# Design review: a minibinder against a Terrilactibacillus DUF1934 family protein

The starting design is a 63-residue, three-helix minibinder that lies across the strands and neighbouring loops of a DUF1934 family protein from Terrilactibacillus.

Target sequence: MRPIDKLAVNVLLISKAIDETEKVTKTTPKTDNGYFYMKNDALYVKFDEIDEHGTVHTLIKVSNGKALIQRKGHVSMNQPLVKNEEMAGSYSGPYGEMNTSAKTHKIKALWDSHLKQGWIQLNYELHVQGQYVGHFDLTYQISPY

Starting design: MKRFFTDEEFEQIVEDFRELARRLREEKGDTLDQIVIKALGLTQVFPAEYDDAAVKVIDELKQ

Predicted complex (target, then binder):
């Protein structure tokens, strides 16, 4: 398999809590080492977060009503998403590994090959260790360097 | 190498978690254990530096 051509991009994550009792909506600062590519009808976005503990590498894959969020580094995350289904996942951070689940309402993506920009939108309800945490709308905005 | 958030941004995140914890305790009647799980769960959907803020607030609640 030849290496796939990847496009260097800026990735901006907008994390929005929809639940009215959660008043947290945050836009990340510009991330590092962003790449976008397409393979076998799937969209892939990679980017890094760099902080005092090191680097967290993120991969987002989107294909046909399904998505996968993977993060690796000083935190770890594996969260499959399937539209209209609840999918088990995991998140590992300072307090150890937690079992998660995501009940997904929306998985959308758009890529404009002319403008070399697009976005991924993931909307899901999150449970952690069996407890409802919130309902989130995550948007990854992708733009050319 | 820069940090992900400025000191001012980080302190605001800490304050946001403090307010969340207060609301969960006072308005929802959550136990400390429930507040901890919700605070740590929120860090899944935000940048990893949020873990530092959540840990700080959780440690304050346990003192």
């Amino acid at each position: 398999m030849r290496p796939i051509d990847k496009l260097a991009v800026n990735v901006l994550l907008i994390s929005k809590a929809i639940d009215e009792t959660e008043k947290v909506t945050k836009t990340t600062p510009k991330t590092d080492n962003g790449y976008f590519y397409m393979k076998n009808d799937a969209l892939y976005v990679k980017f890094d977060e760099i902080d005092e503990h090191g680097t967290v590498h993120t991969l987002i894959k989107v294909s046909n009503g399904k998505a996968l969020i993977q993060r690796k580094g000083h935190v770890s995350m594996n969260q499959p998403l399937v539209k209209n289904e609840e999918m088990a996942g995991s998140y590992s951070g300072p307090y150890g590994e937690m079992n998660t689940s995501a009940k997904t309402h929306k998985i959308k993506a758009l890529w404009d090959s002319h403008l070399k920009q697009g976005w991924i939108q993931l909307n899901y309800e999150l449970h952690v260790q069996g407890q409802y945490v919130g309902h989130f709308d995550l948007t990854y905005q992708i733009s050319p360097y | 190498m820069k940090r992900f958030f400025t000191d001012e941004e980080f302190e605001q995140i800490v304050e946001d978690f403090r307010e969340l914890a207060r609301r969960l305790r006072e308005e929802k009647g959550d136990t400390l254990d429930q507040i901890v799980i919700k605070a740590l769960g929120l860090t899944q959907v935000f940048p990893a530096e949020y873990d530092d803020a959540a840990v700080k607030v959780i440690d304050e609640l346990k003192q």

Helix 2 of the binder sets I37, L40 and L42 against a largely hydrophobic surface that includes target Y95, M98, V128, V133 and F136. As that helix ends, binder Q44 and V45 form backbone hydrogen bonds with target R71 and S15, respectively. Helix 3 runs along target P94 and Y95, while binder F4 rests near target P29.

All structures and binding outcomes here come from computation, not experiment. Each mutant is made from and compared with the incumbent, the best design so far. Substitutions are always in the binder.

## The central loop and its flanking helices

P47A/Y50L is predicted to be deleterious. Binder A47 settles against target P29, but L50 keeps no stable contact where the tyrosine had grazed target K26. Losing either the rigid loop proline or the aromatic ring could be responsible.

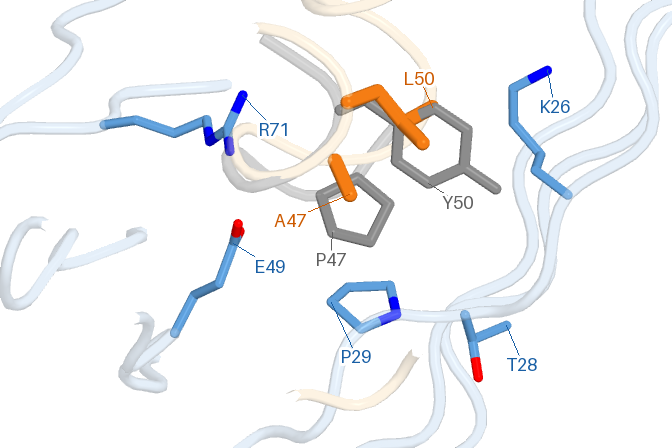
P47A/Y50L near target K26, P29, E49 and R71, with old side chains in gray, new ones in orange and target residues in blue. Throughout, dashed lines are the polar contacts of just the one model drawn; the text goes by what most predictions agree on, which may be fewer bonds.

Q34K/P47L also comes out as deleterious in the prediction. Binder K34 stays against target Q131 and adds a backbone hydrogen bond, while L47 meets target E49 more fully than proline does. These gains do not explain the result, although removal of the proline is a feature shared with the previous mutant.

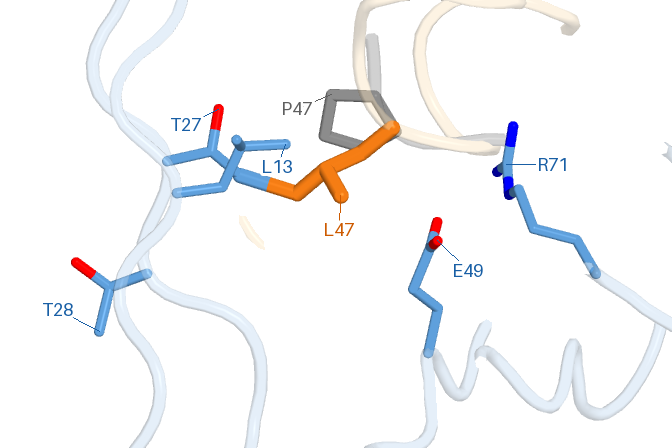
P47L with target T27, T28, E49 and R71.

## The N-terminal loop and the helical faces

For F4Y/K38R, the predicted effect is deleterious. Binder Y4 retains packing with target P29 and E49 and adds hydrogen bonds to the backbone of target K30 and I50. On helix 2, binder R38 remains as peripheral as the lysine. The contacts offer no clear cause.

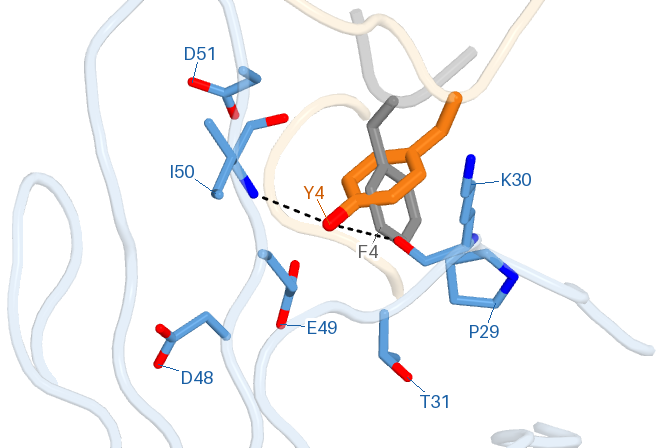
F4Y beside target P29, K30, E49 and I50.

I37L/A48N is predicted to be strongly deleterious. In the incumbent, binder I37 lies against target V128, Q129 and Q131, and the small A48 of helix 3 sits against target V75. The mutant cannot be placed reliably, so altered branching at 37 and added polarity at 48 are only possible explanations.

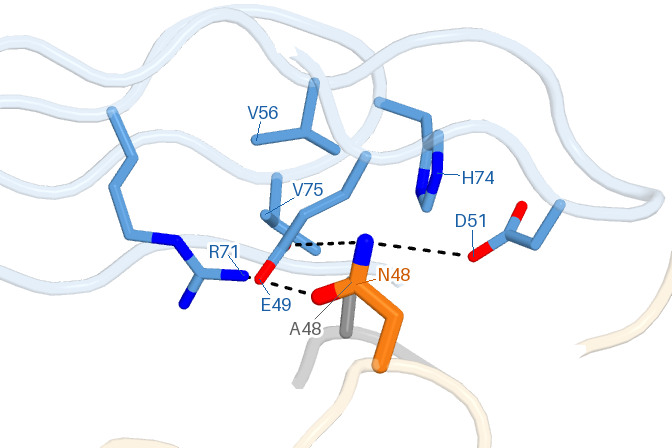
A48N among target E49, D51, H74 and V75.

The prediction for L42M/Q44Y is deleterious. Binder Y44 extends the glutamine's packing to target T100 and Y124, whereas M42 keeps target F136 but loses target V133. That loss may outweigh the gain, or the ring may fit poorly at the end of helix 2.

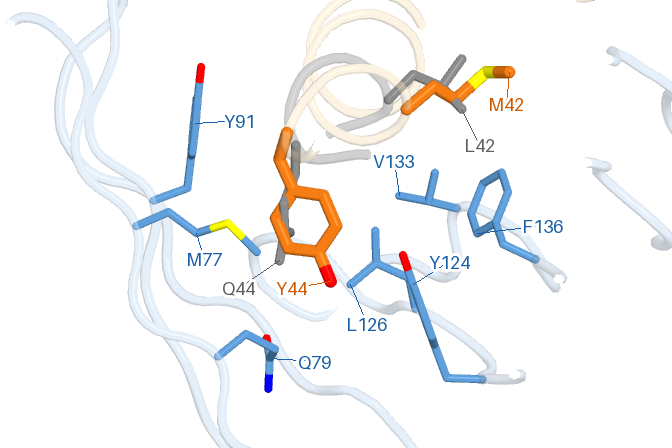
L42M/Q44Y with target M77, Y91, Y124, V133 and F136.

K38R/V55I carries a strongly deleterious prediction, with no dependable binding arrangement. The incumbent's K38 only skims the target, while its V55 meets target P94 and Y95. An extra methyl group could crowd that loop, but K38R has now appeared in both this and another unfavourable pair and may contribute.

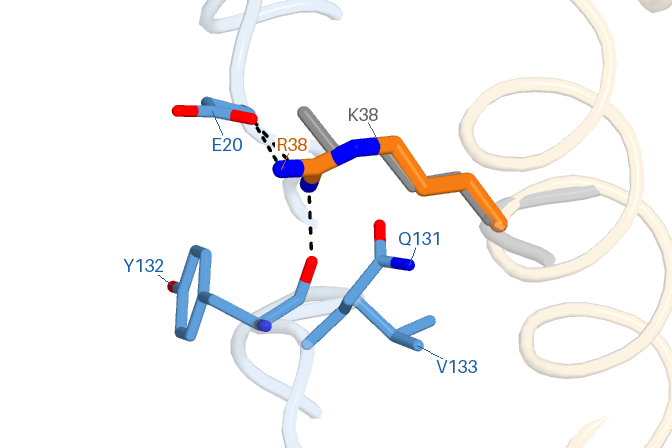
K38R near target E20, Q131, Y132 and V133.

L20F/L40V is likewise predicted to be strongly deleterious, and its position on the target is uncertain. Shortening binder L40 could withdraw its packing from target Y95 and M98. Binder L20 has little contact to lose, though a ring there might disturb how helix 1 sits. The starting design remains the incumbent.

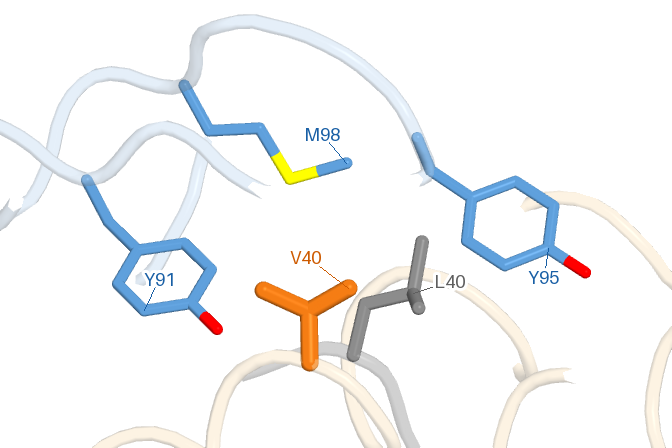
L40V beside target Y91, Y95 and M98.

## The target's strand surface

L42F/V45M is predicted to be beneficial and becomes the incumbent. Binder F42 keeps target V133 and exchanges target F136 for A17, D19 and T25. Binder M45 preserves the valine's backbone hydrogen bond and its contact with target F136, then reaches further to target I69, R71, M77 and L138. A long, flexible side chain plausibly fills this mostly hydrophobic patch better than valine. Binder D16 also gains a salt bridge with target K23. Neither substitution can be credited alone.

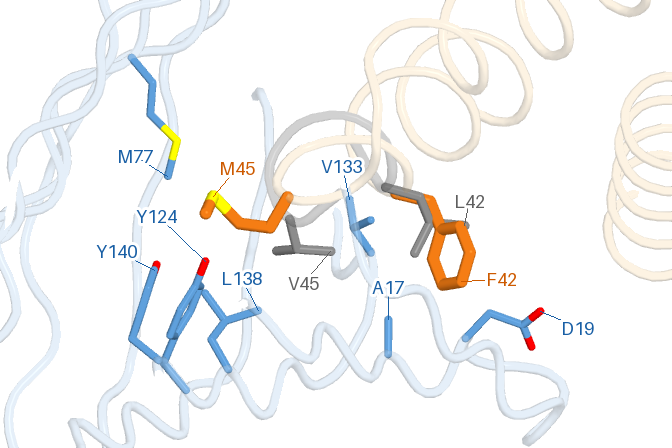
L42F/V45M with target A17, D19, M77, V133 and L138.

K38M/F42L has a strongly deleterious predicted effect, and no trustworthy pose emerges. In the new incumbent, binder K38 forms a salt bridge with target E20, which methionine cannot maintain. Restoring leucine at 42 also removes the ring spanning target A17, D19, T25 and V133. Either loss could matter.

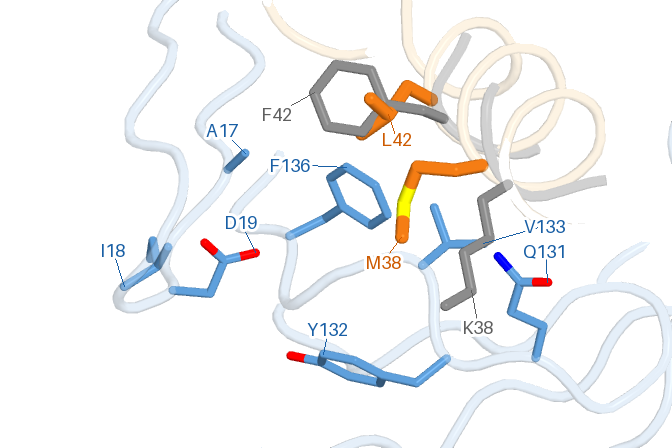
K38M/F42L near target A17, D19, Q131 and V133.

M45Y/Y50S is also predicted to be strongly deleterious, leaving the complex poorly defined. A rigid tyrosine may not fit where binder M45 lies among target M77, F136 and L138. Serine, meanwhile, removes the binder Y50 ring, which now rests on target T25 and T27.

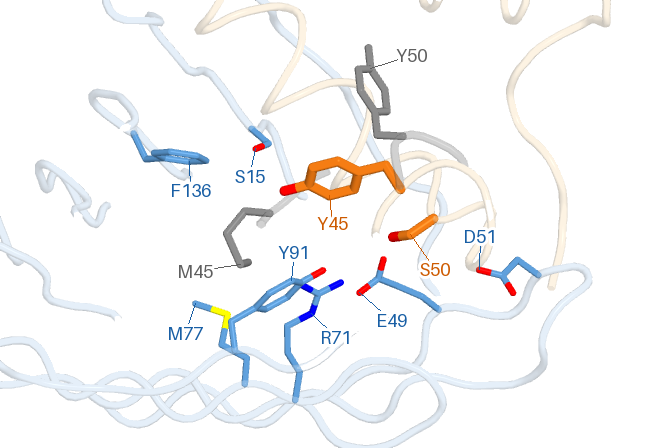
M45Y/Y50S laid onto the earlier design's pose, with target S15, R71, M77 and F136.

## The loop around target P29 and the face of helix 2

F4R/Y50F earns a beneficial prediction and is carried forward alongside L42F/V45M. Binder R4 keeps contact with target P29 and adds a hydrogen bond to the backbone of target T28. Binder F50 covers target T25 and T27 as tyrosine does, suggesting that the hydroxyl is dispensable. Elsewhere, binder F42 gains target I18, M45 loses target I69, and binder D51 loses its hydrogen bond to target Y91. The benefit belongs to the pair.

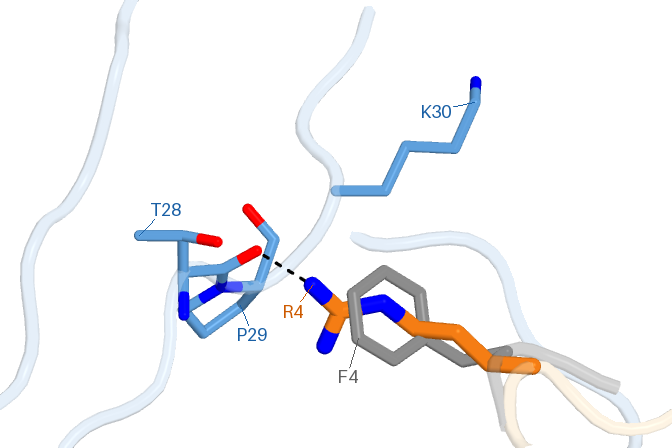
F4R beside target T28, P29 and K30.

R4E/G41M is predicted to be strongly deleterious, with no reliable placement of the binder. Glutamate reverses the charge at 4 and cannot donate hydrogen bonds as the arginine side chain can. Binder G41 lies just off target M98, V128 and V133, where there may be too little room for methionine.

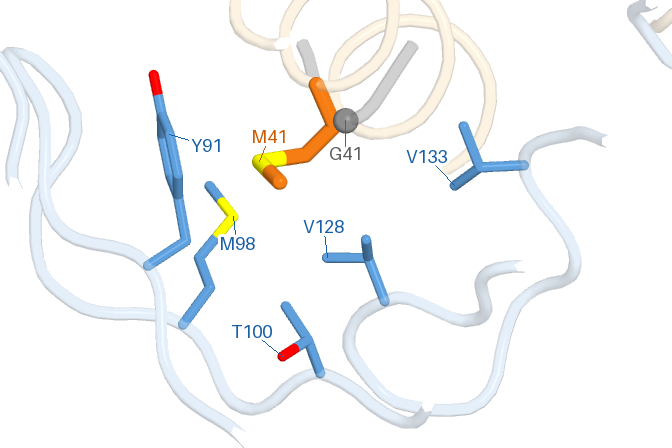
G41M among target Y91, M98, V128 and V133.

## The centre and edges of the interface

Q44M/F46L is predicted to be neutral, so the incumbent stays. Binder M44 retains the backbone hydrogen bond to target R71 and much of the glutamine's packing, but lacks its hydrogen bond to target Y124. Where binder F46 spans target S15, A17, T25 and T27, leucine keeps only target T25. These losses appear tolerable together.

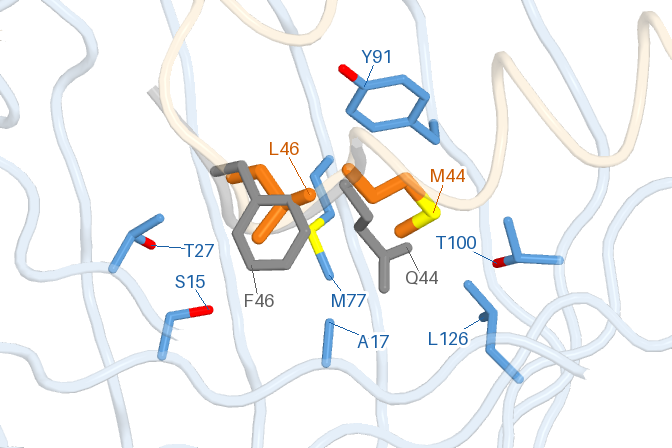
Q44M/F46L with target S15, A17, M77, Y91 and L126.

For R23Q/I58Y, the prediction is strongly deleterious, and the binding geometry is unresolved. Binder R23 on helix 1 normally meets target T21, and I58 on helix 3 meets target Y95. Losing the arginine's reach or pressing a bulky ring against the target tyrosine could each be costly.

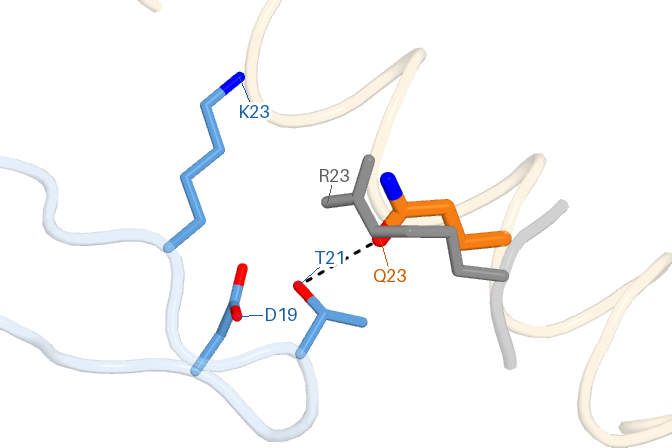
R23Q near target D19, T21 and K23.

F46L/A48V comes out neutral in the prediction and is not retained. Binder L46 only brushes the strands that phenylalanine covers. Binder V48, replacing a now loosely engaged alanine, contacts target E49, D51 and V56, while binder R4 gains a salt bridge with target E49. Gains and losses may cancel.

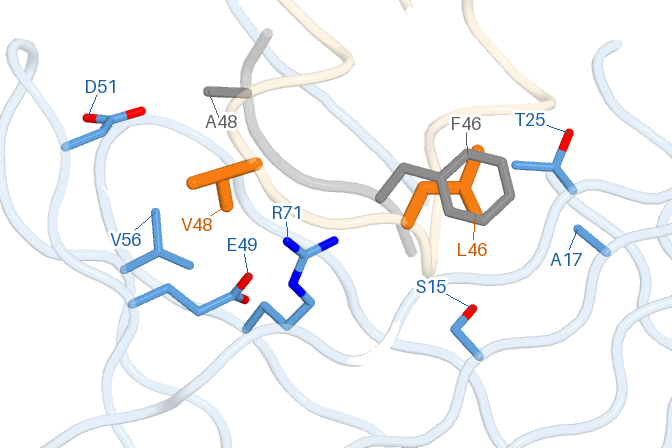
F46L/A48V with target S15, T25, E49, D51 and V56.

Q34E/M45F is predicted to be strongly deleterious. Binder E34 still touches target Q131 but loses the hydrogen bond. Binder F45 finds hydrophobic partners, including target I69, M77 and F136, yet gives up the backbone hydrogen bond to target S15. Binder Q44 also loses its bond to target Y124. The ring may displace the central loop, though the new charge at 34 could share the blame.

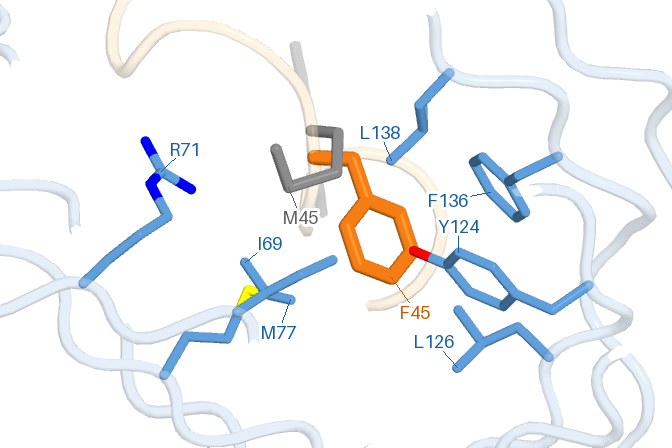
M45F among target I69, M77, Y124, F136 and L138.

## The interface as a whole

The best design carries F4R/L42F/V45M/Y50F. It is predicted to bind far better than the start, with a confidently modelled interface.

Final design: MKRRFTDEEFEQIVEDFRELARRLREEKGDTLDQIVIKALGFTQMFPAEFDDAAVKVIDELKQ

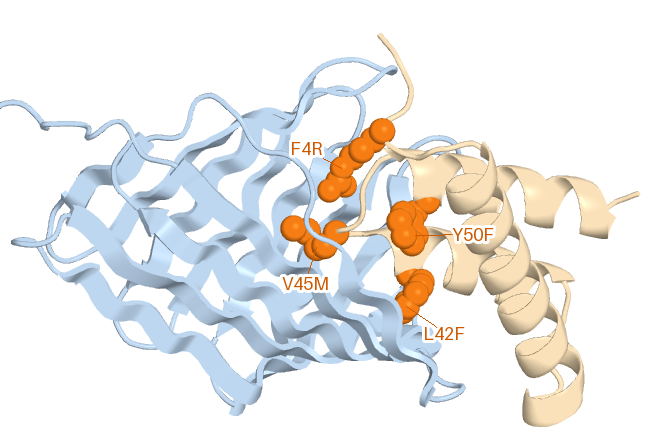
The final complex, with the target in pale blue, the binder in pale orange and side chains that differ from the start as orange spheres.

Because all substitutions come in pairs, preferences at single positions are inferences. The predictions favor a hydrophobic centre on the target strands: phenylalanine at binder 42, flexible methionine at 45 and an aromatic ring at 50, with backbone hydrogen bonds from 44 and 45 to target R71 and S15. Around it, they favor arginine at binder 4, lysine at 38 facing target E20, and the original aliphatic side chains at binder 37, 40, 55 and 58. Methionine at 44, leucine at 46 and valine at 48 appear tolerated without a net gain.

The predictions argue against combinations that put a ring at binder 45, add bulk at G41, remove P47 or the ring at 50, introduce acids at 4 or 34, or reshape the side chains facing target Y95.